# Designing a nanobody against a Streptomyces I36 peptidase inhibitor

The target is a protein of peptidase inhibitor family I36, from Streptomyces.

Target sequence: MKPRLLALVGATVMAILPLTTAQPASAATRCPQNYACSWTSANFEGTRRLQNNSSGCNPFSGRSVSNQTGRLITIYRDESCYGDRIDIRTGHYSANTPWRFKSVAVWG

Starting nanobody, numbered sequentially along its chain: EVQLVESGGGVVQPGGSLRLSCAASGFTFSDYIMYWYRQAAGIERELIASIRSSGIAHYVDSVKGRFTISRDNSENTMYLQMNSLRAEDTGLYYCTALLAKGPYRPGRRDYYWGQGTLVTVSS

Folding the sequences together gives this model.
């Protein structure tokens, strides 16, 4: 893959430039498409946990979160999708949730 | 005293419809997010739908397009219209309420469950 790959590399000084926005883009790039990711620490640090995009309520804990599922998710303060909650639209993230979440609902 | 009373369950053939009701009392209904859960034999309760006081509703994949959650804040009642029922929809259906406002209190749960209403979908 010759010139187009080079053009991607060259043009991505800015176009591949999502690579230049490490802070917010690192949450998106460190979480695979079709997943939500949680981390044990704020700022997407510590142990990462993945949640696939199947709808339902699942255990999911952390202090930071990225939603790349293509769906709405809701993180909850307690297990089994109870307690305080925060909706996170696909493509969005929180580097420091106001509390440690313990579960997630993935919506269809 | 808080009460949630589910009704409307029954036996129905595949492809049929049922309408469940959840009558609530003992709290300010409009302050609560309402949920439907179901439990098939041998399985943990599963979340199927939610509805905010505003009427904004969300569904899991297994019911989206077939079930419609609604609420009437003046009647303190939530509903689940279930269409195109399948055998896998068989189970106990529970309503629950979660306080949407006010501070979180650790160790306290401001949510309630009814006894459930049985839905059986059999050929």
């Amino acid at each position: 893959m010759k010139p187009r790959l080079l053009a991607l590399v060259g043009a991505t000084v800015m176009a591949i430039l999502p690579l230049t926005t490490a802070q917010p883009a690192s949450a998106a790039t460190r979480c695979p498409q079709n997943y939500a990711c949680s981390w044990t620490s704020a700022n997407f640090e510590g142990t990462r946990r993945l949640q696939n995009n199947s709808s339902g309520c699942n255990p999911f804990s952390g202090r930071s979160v990225s939603n790349q599922t293509g769906r709405l998710i809701t993180i909850y303060r307690d297990e089994s999708c109870y307690g305080d909650r925060i909706d996170i639209r696909t493509g969005h993230y929180s580097a420091n949730t106001p509390w440690r979440f313990k579960s997630v609902a993935v919506w269809g | 005293e808080v009460q949630l009373v589910e009704s409307g369950g029954g036996v129905v053939q595949p492809g049929g419809s049922l309408r469940l009701s959840c009558a609530a009392s003992g709290f300010t209904f409009s302050d609560y997010i309402m949920y439907w859960y179901r439990q098939a034999a041998g399985i943990e309760r599963e979340l199927i739908a939610s509805i905010r006081s505003s009427g904004i509703a969300h569904y899991v994949d297994s019911v989206k397009g077939r079930f419609t959650i609604s609420r009437d804040n003046s009647e303190n009642t939530m509903y689940l219209q279930m269409n195109s029922l399948r055998a896998e929809d068989t189970g106990l259906y529970y309503c629950t309420a979660l306080l949407a406002k006010g501070p979180y209190r650790p160790g306290r749960r401001d949510y309630y469950w009814g006894q459930g209403t049985l839905v059986t979908v059999s050929s």

Every structure and effect described here is computed rather than measured, with each outcome drawn from a comparison of predicted interfaces.

## Position 52 in CDR2 and the CDR3 loop

What happens when the nanobody's CDR2 takes the substitution arginine 52 to phenylalanine?

The design is predicted to bind worse than the starting nanobody. Arg52 forms a salt bridge with the target's Asp87, although it also lies near the like charge of the target's Arg85. Phenylalanine removes both the attraction and the possible repulsion, and the variant has no reliable placement on the target. The salt bridge probably matters more than the repulsion. The starting sequence is kept.

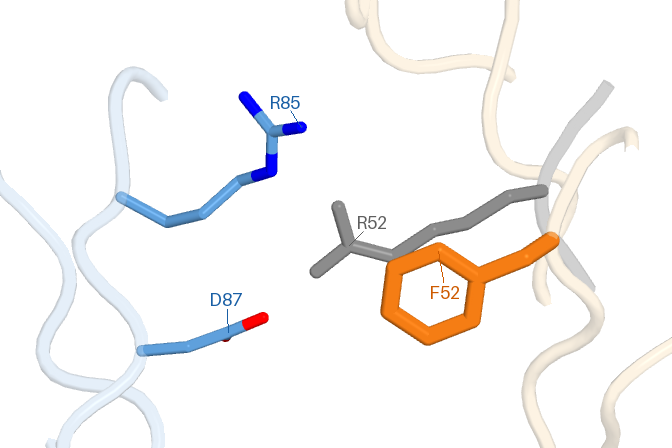
Arginine 52 to phenylalanine, with the old side chain in gray, the new one in orange, and the target's Arg85 and Asp87 in blue. These views use one predicted model apiece and draw its polar contacts as dashes; the description keeps to bonds found in a majority of the models.

How does the binder respond to a pair of CDR3 substitutions, leucine 99 to proline and aspartate 110 to arginine?

Together they are predicted to improve binding. Leu99 has no lasting contact with the target, whereas the backbone of Pro99 hydrogen bonds to the target's Arg85. Position 110 makes no consistent contact before or after. Proline restricts the backbone and may hold the loop in a useful shape, but neither substitution can be credited alone. Both are carried forward.

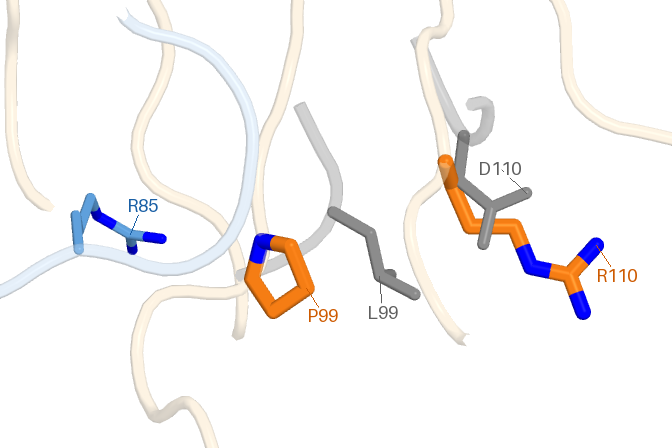
Leucine 99 to proline and aspartate 110 to arginine, shown with the target's Arg85.

With that CDR3 in place, what does arginine 52 to phenylalanine do?

It is predicted to diminish binding sharply relative to the best design so far. Arg52 again pairs with the target's Asp87, and with phenylalanine the complex cannot be modelled with confidence. The altered loop evidently does not make up for the missing arginine, so Arg52 stays.

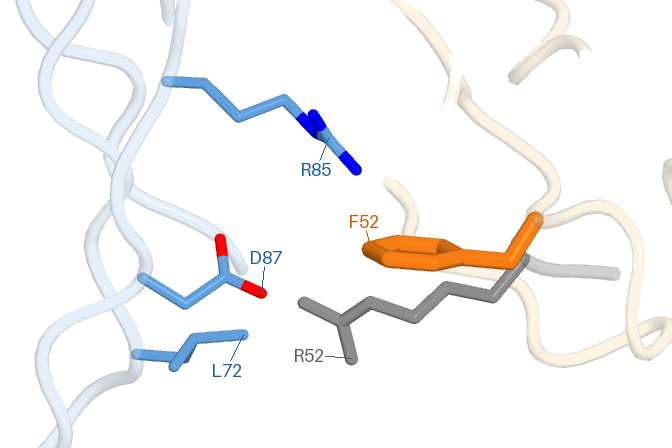
Arginine 52 to phenylalanine, with the target's Leu72, Arg85 and Asp87.

What is the effect of proline 106 to aspartate, further along CDR3?

Predicted binding is essentially unchanged. Pro106 rests against the target's Arg77, while Asp106 finds no stable partner. An aspartate might be expected to pair with that arginine, but no salt bridge appears, and the proline's contact seems dispensable. The substitution is not adopted.

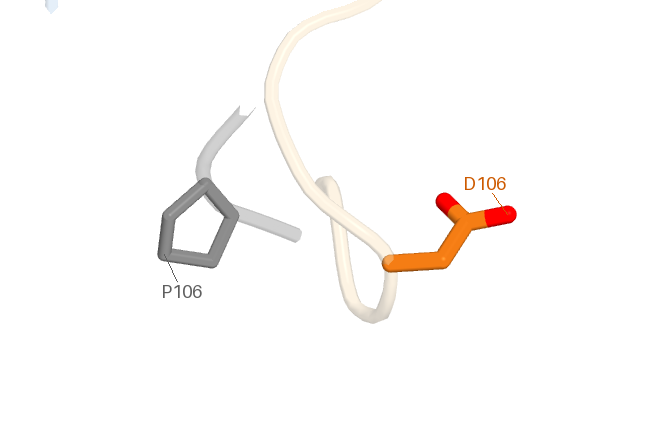
Proline 106 to aspartate, with the old binder laid onto the new pose and no target residue near enough to draw.

How does arginine 52 to tryptophan fare in CDR2?

The predicted effect is strongly negative. The salt bridge to the target's Asp87 is given up, and no dependable binding arrangement emerges. Tryptophan offers a broad ring and a hydrogen bond donor but, like phenylalanine, no positive charge, which may be what this site needs. Arg52 is retained.

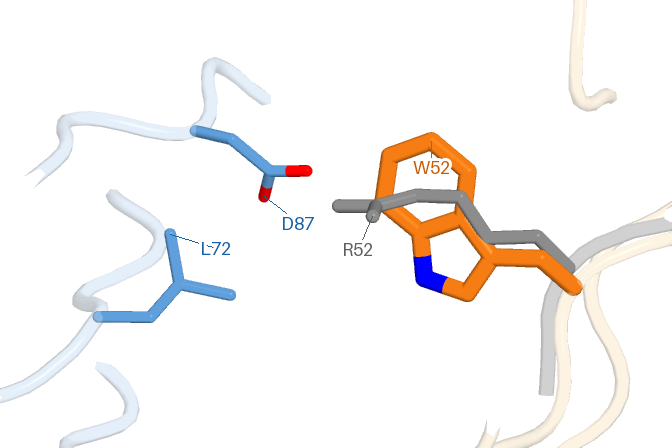
Arginine 52 to tryptophan, with the target's Leu72 and Asp87.

What follows from combining proline 99 to isoleucine with arginine 105 to glutamine in CDR3?

This pair is computed to be highly unfavorable. In the best design so far, the Pro99 backbone bonds to the target's Arg85, and Arg105 has no persistent contact. The variant's placement is too uncertain for new contacts to be read. Losing proline's rigidity is a plausible cause, but the loss of Arg105 could also contribute. Neither substitution is kept.

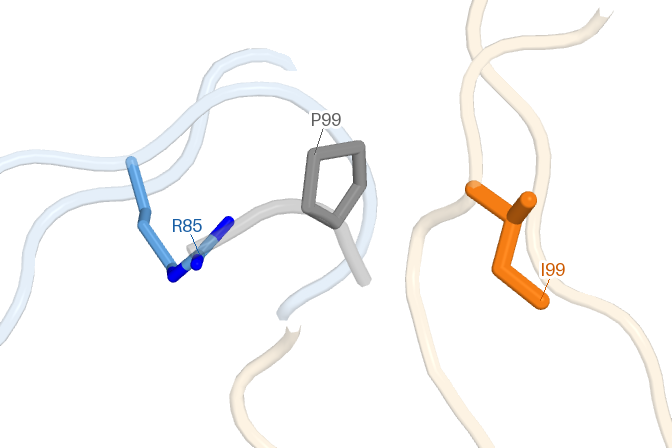
Proline 99 to isoleucine, with the variant laid onto the earlier design's pose and the target's Arg85 drawn.

## Position 33 in CDR1 and the basic residues of CDR3

What comes of changing isoleucine 33 to aspartate in CDR1?

The substitution is predicted to boost binding greatly. Ile33 only leans on the target's Arg85, whereas Asp33 forms a salt bridge with it. The binder's Arg52 also gains a hydrogen bond to the target's Thr74 and now packs against Arg85. A likely reading is that the carboxylate offsets the charge of Arg85, making it easier for the two arginines to lie together. This becomes the best design so far.

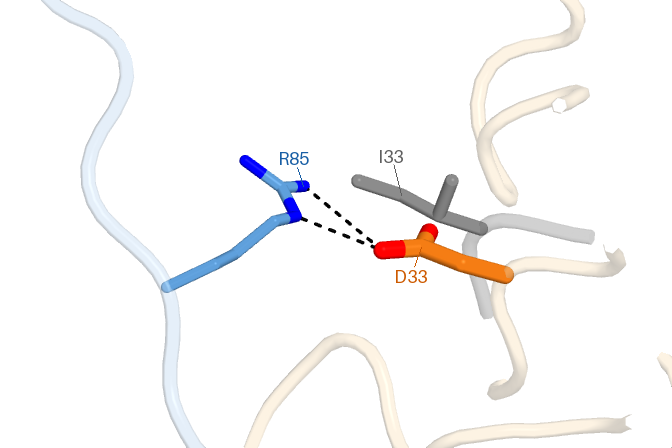
Isoleucine 33 to aspartate, with the target's Arg85.

How does arginine 108 to glycine, in the binder's CDR3, affect the design?

The new design is predicted to bind better. Neither residue holds a steady contact with the target, so contacts do not explain the gain. Glycine may allow a more comfortable loop shape, or shedding a positive charge may help near a surface bearing several arginines. The glycine is carried forward.

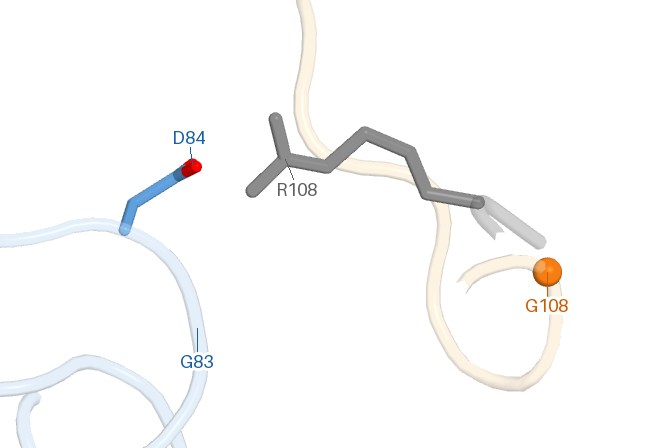
Arginine 108 to glycine in the binder, with the target's Gly83 and Asp84.

And what of lysine 101 to alanine, in the same loop?

Here the predicted effect is negative. Position 101 has no regular target partner in either design, but other contacts shift. The binder's Tyr104 loses its hydrogen bond and packing with the target's Asp78. Meanwhile the binder's Tyr111 bonds to Asp78 and meets the target's Gly83, and the binder's Tyr37 meets the target's Tyr82. The cost therefore seems indirect, and removing positive charge from CDR3 is no general recipe. Lys101 stays.

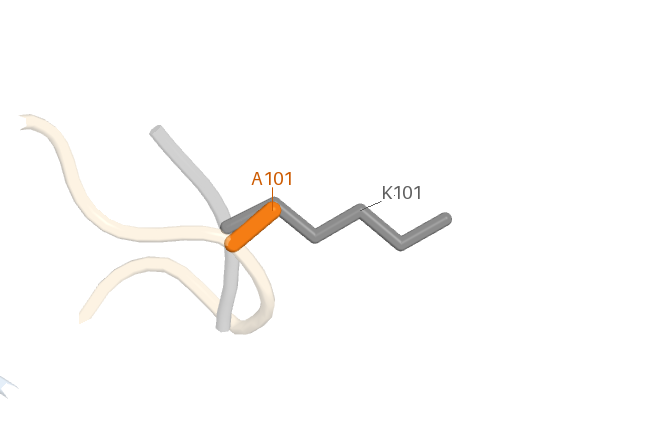
Lysine 101 to alanine, with no target residue close enough to be shown.

## The patch around the target's Arg85 and Asp87

What happens when arginine 52 to phenylalanine in CDR2 is paired with leucine 98 to glycine in CDR3?

The pair is predicted to impair binding severely. Phe52 still lies against the target's Arg85, but cannot reproduce arginine's hydrogen bond to Thr74 or salt bridge to Asp87. Glycine gives up leucine's packing on the target's Tyr76 and Tyr82, and the binder's Tyr104 stops packing against the target's Asp78 and Asp84. Polar and hydrophobic contacts vanish together, so this design cannot apportion the cost. It is set aside.

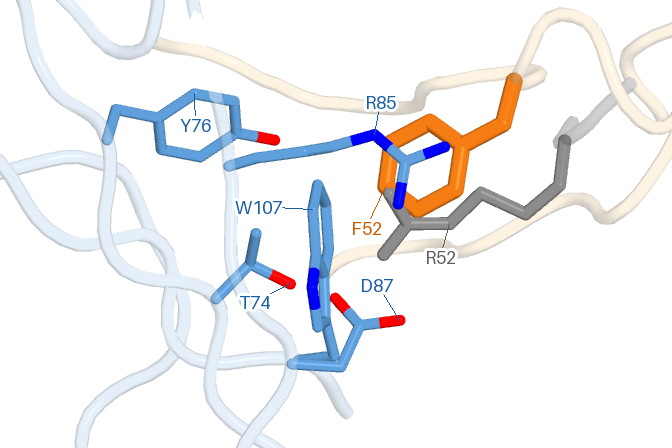
Arginine 52 to phenylalanine, with the target's Thr74, Tyr76, Arg85, Asp87 and Trp107.

What does arginine 52 to phenylalanine do alone in the best design so far?

It too is computed to be very unfavorable. The ring keeps contact with the target's Arg85, while the polar links to Thr74 and Asp87 disappear. This substitution is thus sufficient for a large predicted loss, which leaves the separate worth of Leu98 unsettled. Arginine remains.

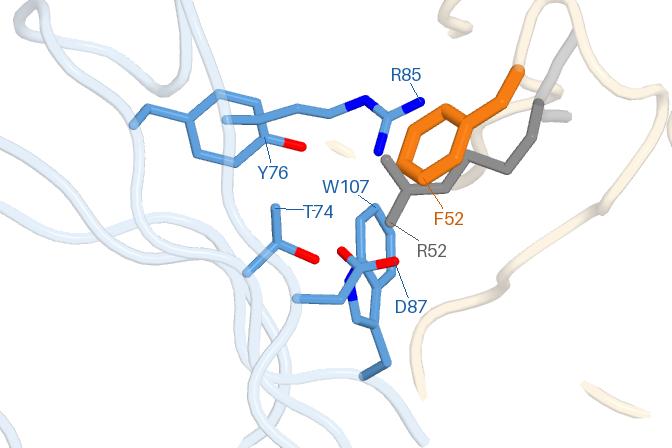
Arginine 52 to phenylalanine as a single substitution, with the target's Thr74, Tyr76, Arg85, Asp87 and Trp107.

How does the design respond to aspartate 33 to isoleucine, which restores the original CDR1?

It is predicted to bind far worse. The salt bridge with the target's Arg85 reverts to simple packing, and the binder's Arg52 loses its bond to Thr74 and its packing on Arg85. The binder's Tyr104 trades the target's Arg77 for Gly83, and the binder's Tyr37 bonds to the backbone of the target's Ser80, without making up the difference. The reversal supports the idea that Asp33 both engages Arg85 and helps position Arg52. Asp33 is kept.

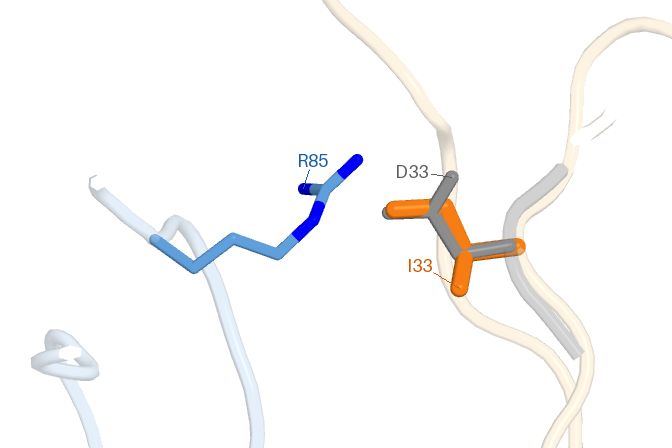
Aspartate 33 to isoleucine, with the target's Arg85.

What results from arginine 52 to phenylalanine together with serine 54 to threonine, both in CDR2?

The combination is predicted to diminish binding greatly. Phe52 touches the target's Arg85 and Asp87, but a ring beside a carboxylate is probably a poor replacement for a salt bridge, and the bond to Thr74 is gone. Neither serine nor threonine at position 54 engages the target consistently. Both substitutions are dropped.

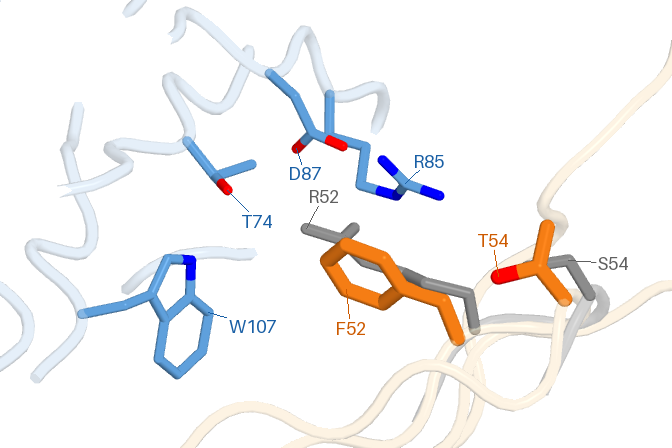
Arginine 52 to phenylalanine and serine 54 to threonine, with the target's Thr74, Arg85, Asp87 and Trp107.

## CDR2 and the surface around the target's Trp107

What is the consequence of tyrosine 59 to asparagine in CDR2?

The predicted effect is negative and large. Both residues make the same backbone-to-backbone hydrogen bond with Gly108 at the target's C terminus, so the contacts offer no explanation. The tyrosine ring may support the nanobody's own structure in a way that a small polar side chain cannot. Tyr59 stays.

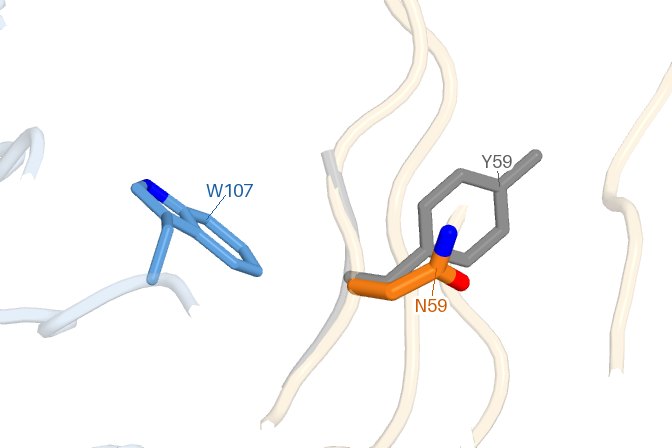
Tyrosine 59 to asparagine, with the target's Trp107.

How does histidine 58 to tryptophan fare at the neighboring position?

It is predicted to impair binding. Either ring sits against the target's Leu72 and Trp107. With tryptophan, however, the binder's Arg52 no longer packs on the target's Arg85. The binder's Tyr104 also leaves the target's Asp78 and makes a backbone hydrogen bond to Asp84, while the binder's Tyr111 bonds to Asp78. The bulkier ring may nudge the whole interface without finding a new partner itself. His58 is retained.

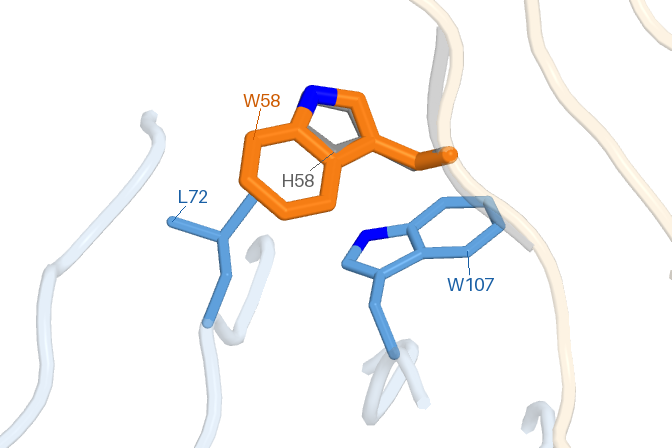
Histidine 58 to tryptophan, with the target's Leu72 and Trp107.

What does serine 50 to alanine do at the start of CDR2?

It is computed to be roughly neutral. Both small side chains fit against the target's Trp107, suggesting that the hydroxyl is unnecessary. The binder's Tyr37 gains a bond to the backbone of the target's Ser80, and its Tyr104 again exchanges Asp78 for a backbone bond to Asp84. Losing the Asp78 contacts is therefore not always costly. With no clear gain, Ser50 stays.

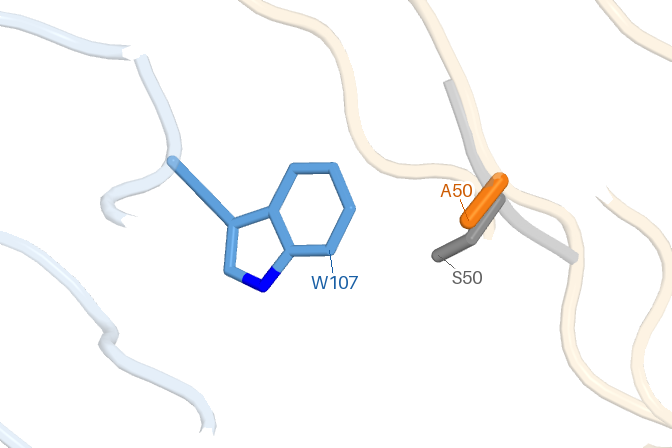
Serine 50 to alanine, with the target's Trp107.

What happens with arginine 52 to methionine, also in CDR2?

This design is predicted to bind much worse. Methionine is long and flexible but uncharged, and it keeps none of arginine's contacts with the target's Thr74, Arg85 and Asp87. The binder's Tyr35 and Leu98 now reach Arg85, its Tyr37 bonds to the backbone of the target's Cys81, and its Tyr104 leaves Asp78. Since a flexible chain fares poorly too, missing charge and hydrogen bonding seem a better explanation at this position than ring bulk. Arg52 is kept.

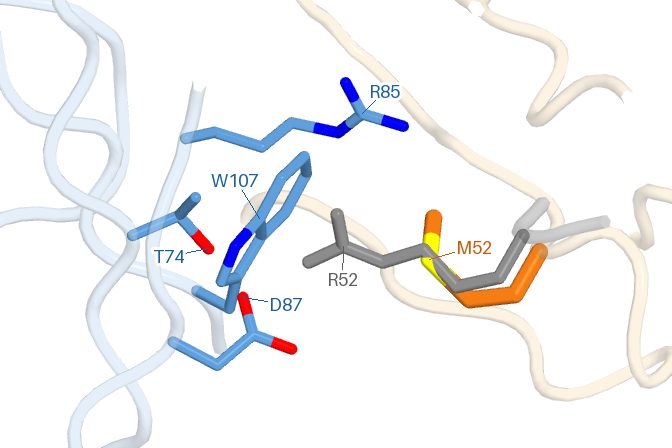
Arginine 52 to methionine, with the target's Thr74, Arg85, Asp87 and Trp107.

## The whole interface

The best design overall carries isoleucine 33 to aspartate, leucine 99 to proline, arginine 108 to glycine and aspartate 110 to arginine. It is predicted to bind far better than the starting nanobody, and its interface is modelled with confidence.

Final sequence: EVQLVESGGGVVQPGGSLRLSCAASGFTFSDYDMYWYRQAAGIERELIASIRSSGIAHYVDSVKGRFTISRDNSENTMYLQMNSLRAEDTGLYYCTALPAKGPYRPGGRRYYWGQGTLVTVSS

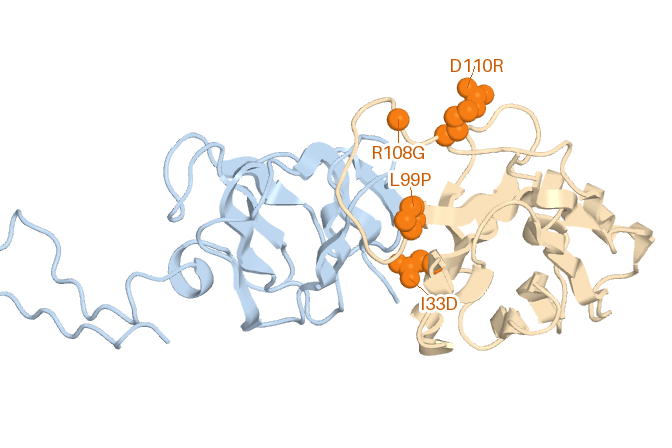
The final complex, with the target in pale blue, the binder in pale orange and the side chains that differ from the start as orange spheres.

Above all, the predictions favor complementary charges facing the target's Arg85 and Asp87: aspartate at binder position 33, and arginine at 52, which also bonds to the target's Thr74. Against the target's Trp107, they accept serine or alanine at 50 and prefer histidine to tryptophan at 58, with tyrosine preferred to asparagine at 59.

In CDR3 they favor Lys101, Gly108 and the pairing of Pro99 with Arg110, perhaps through loop shape, since none holds a steady target contact in the final model. The binder's Tyr35, Leu98 and Tyr111 cover the target's Tyr76 and Tyr82, its Leu47 meets the target's Cys57 and Trp107, and its Asp61 pairs with the target's Arg71, though no design tests these individually.

The predictions argue most consistently against phenylalanine, tryptophan or methionine at 52 and isoleucine at 33, where a hydrophobic side chain takes the place of a salt bridge.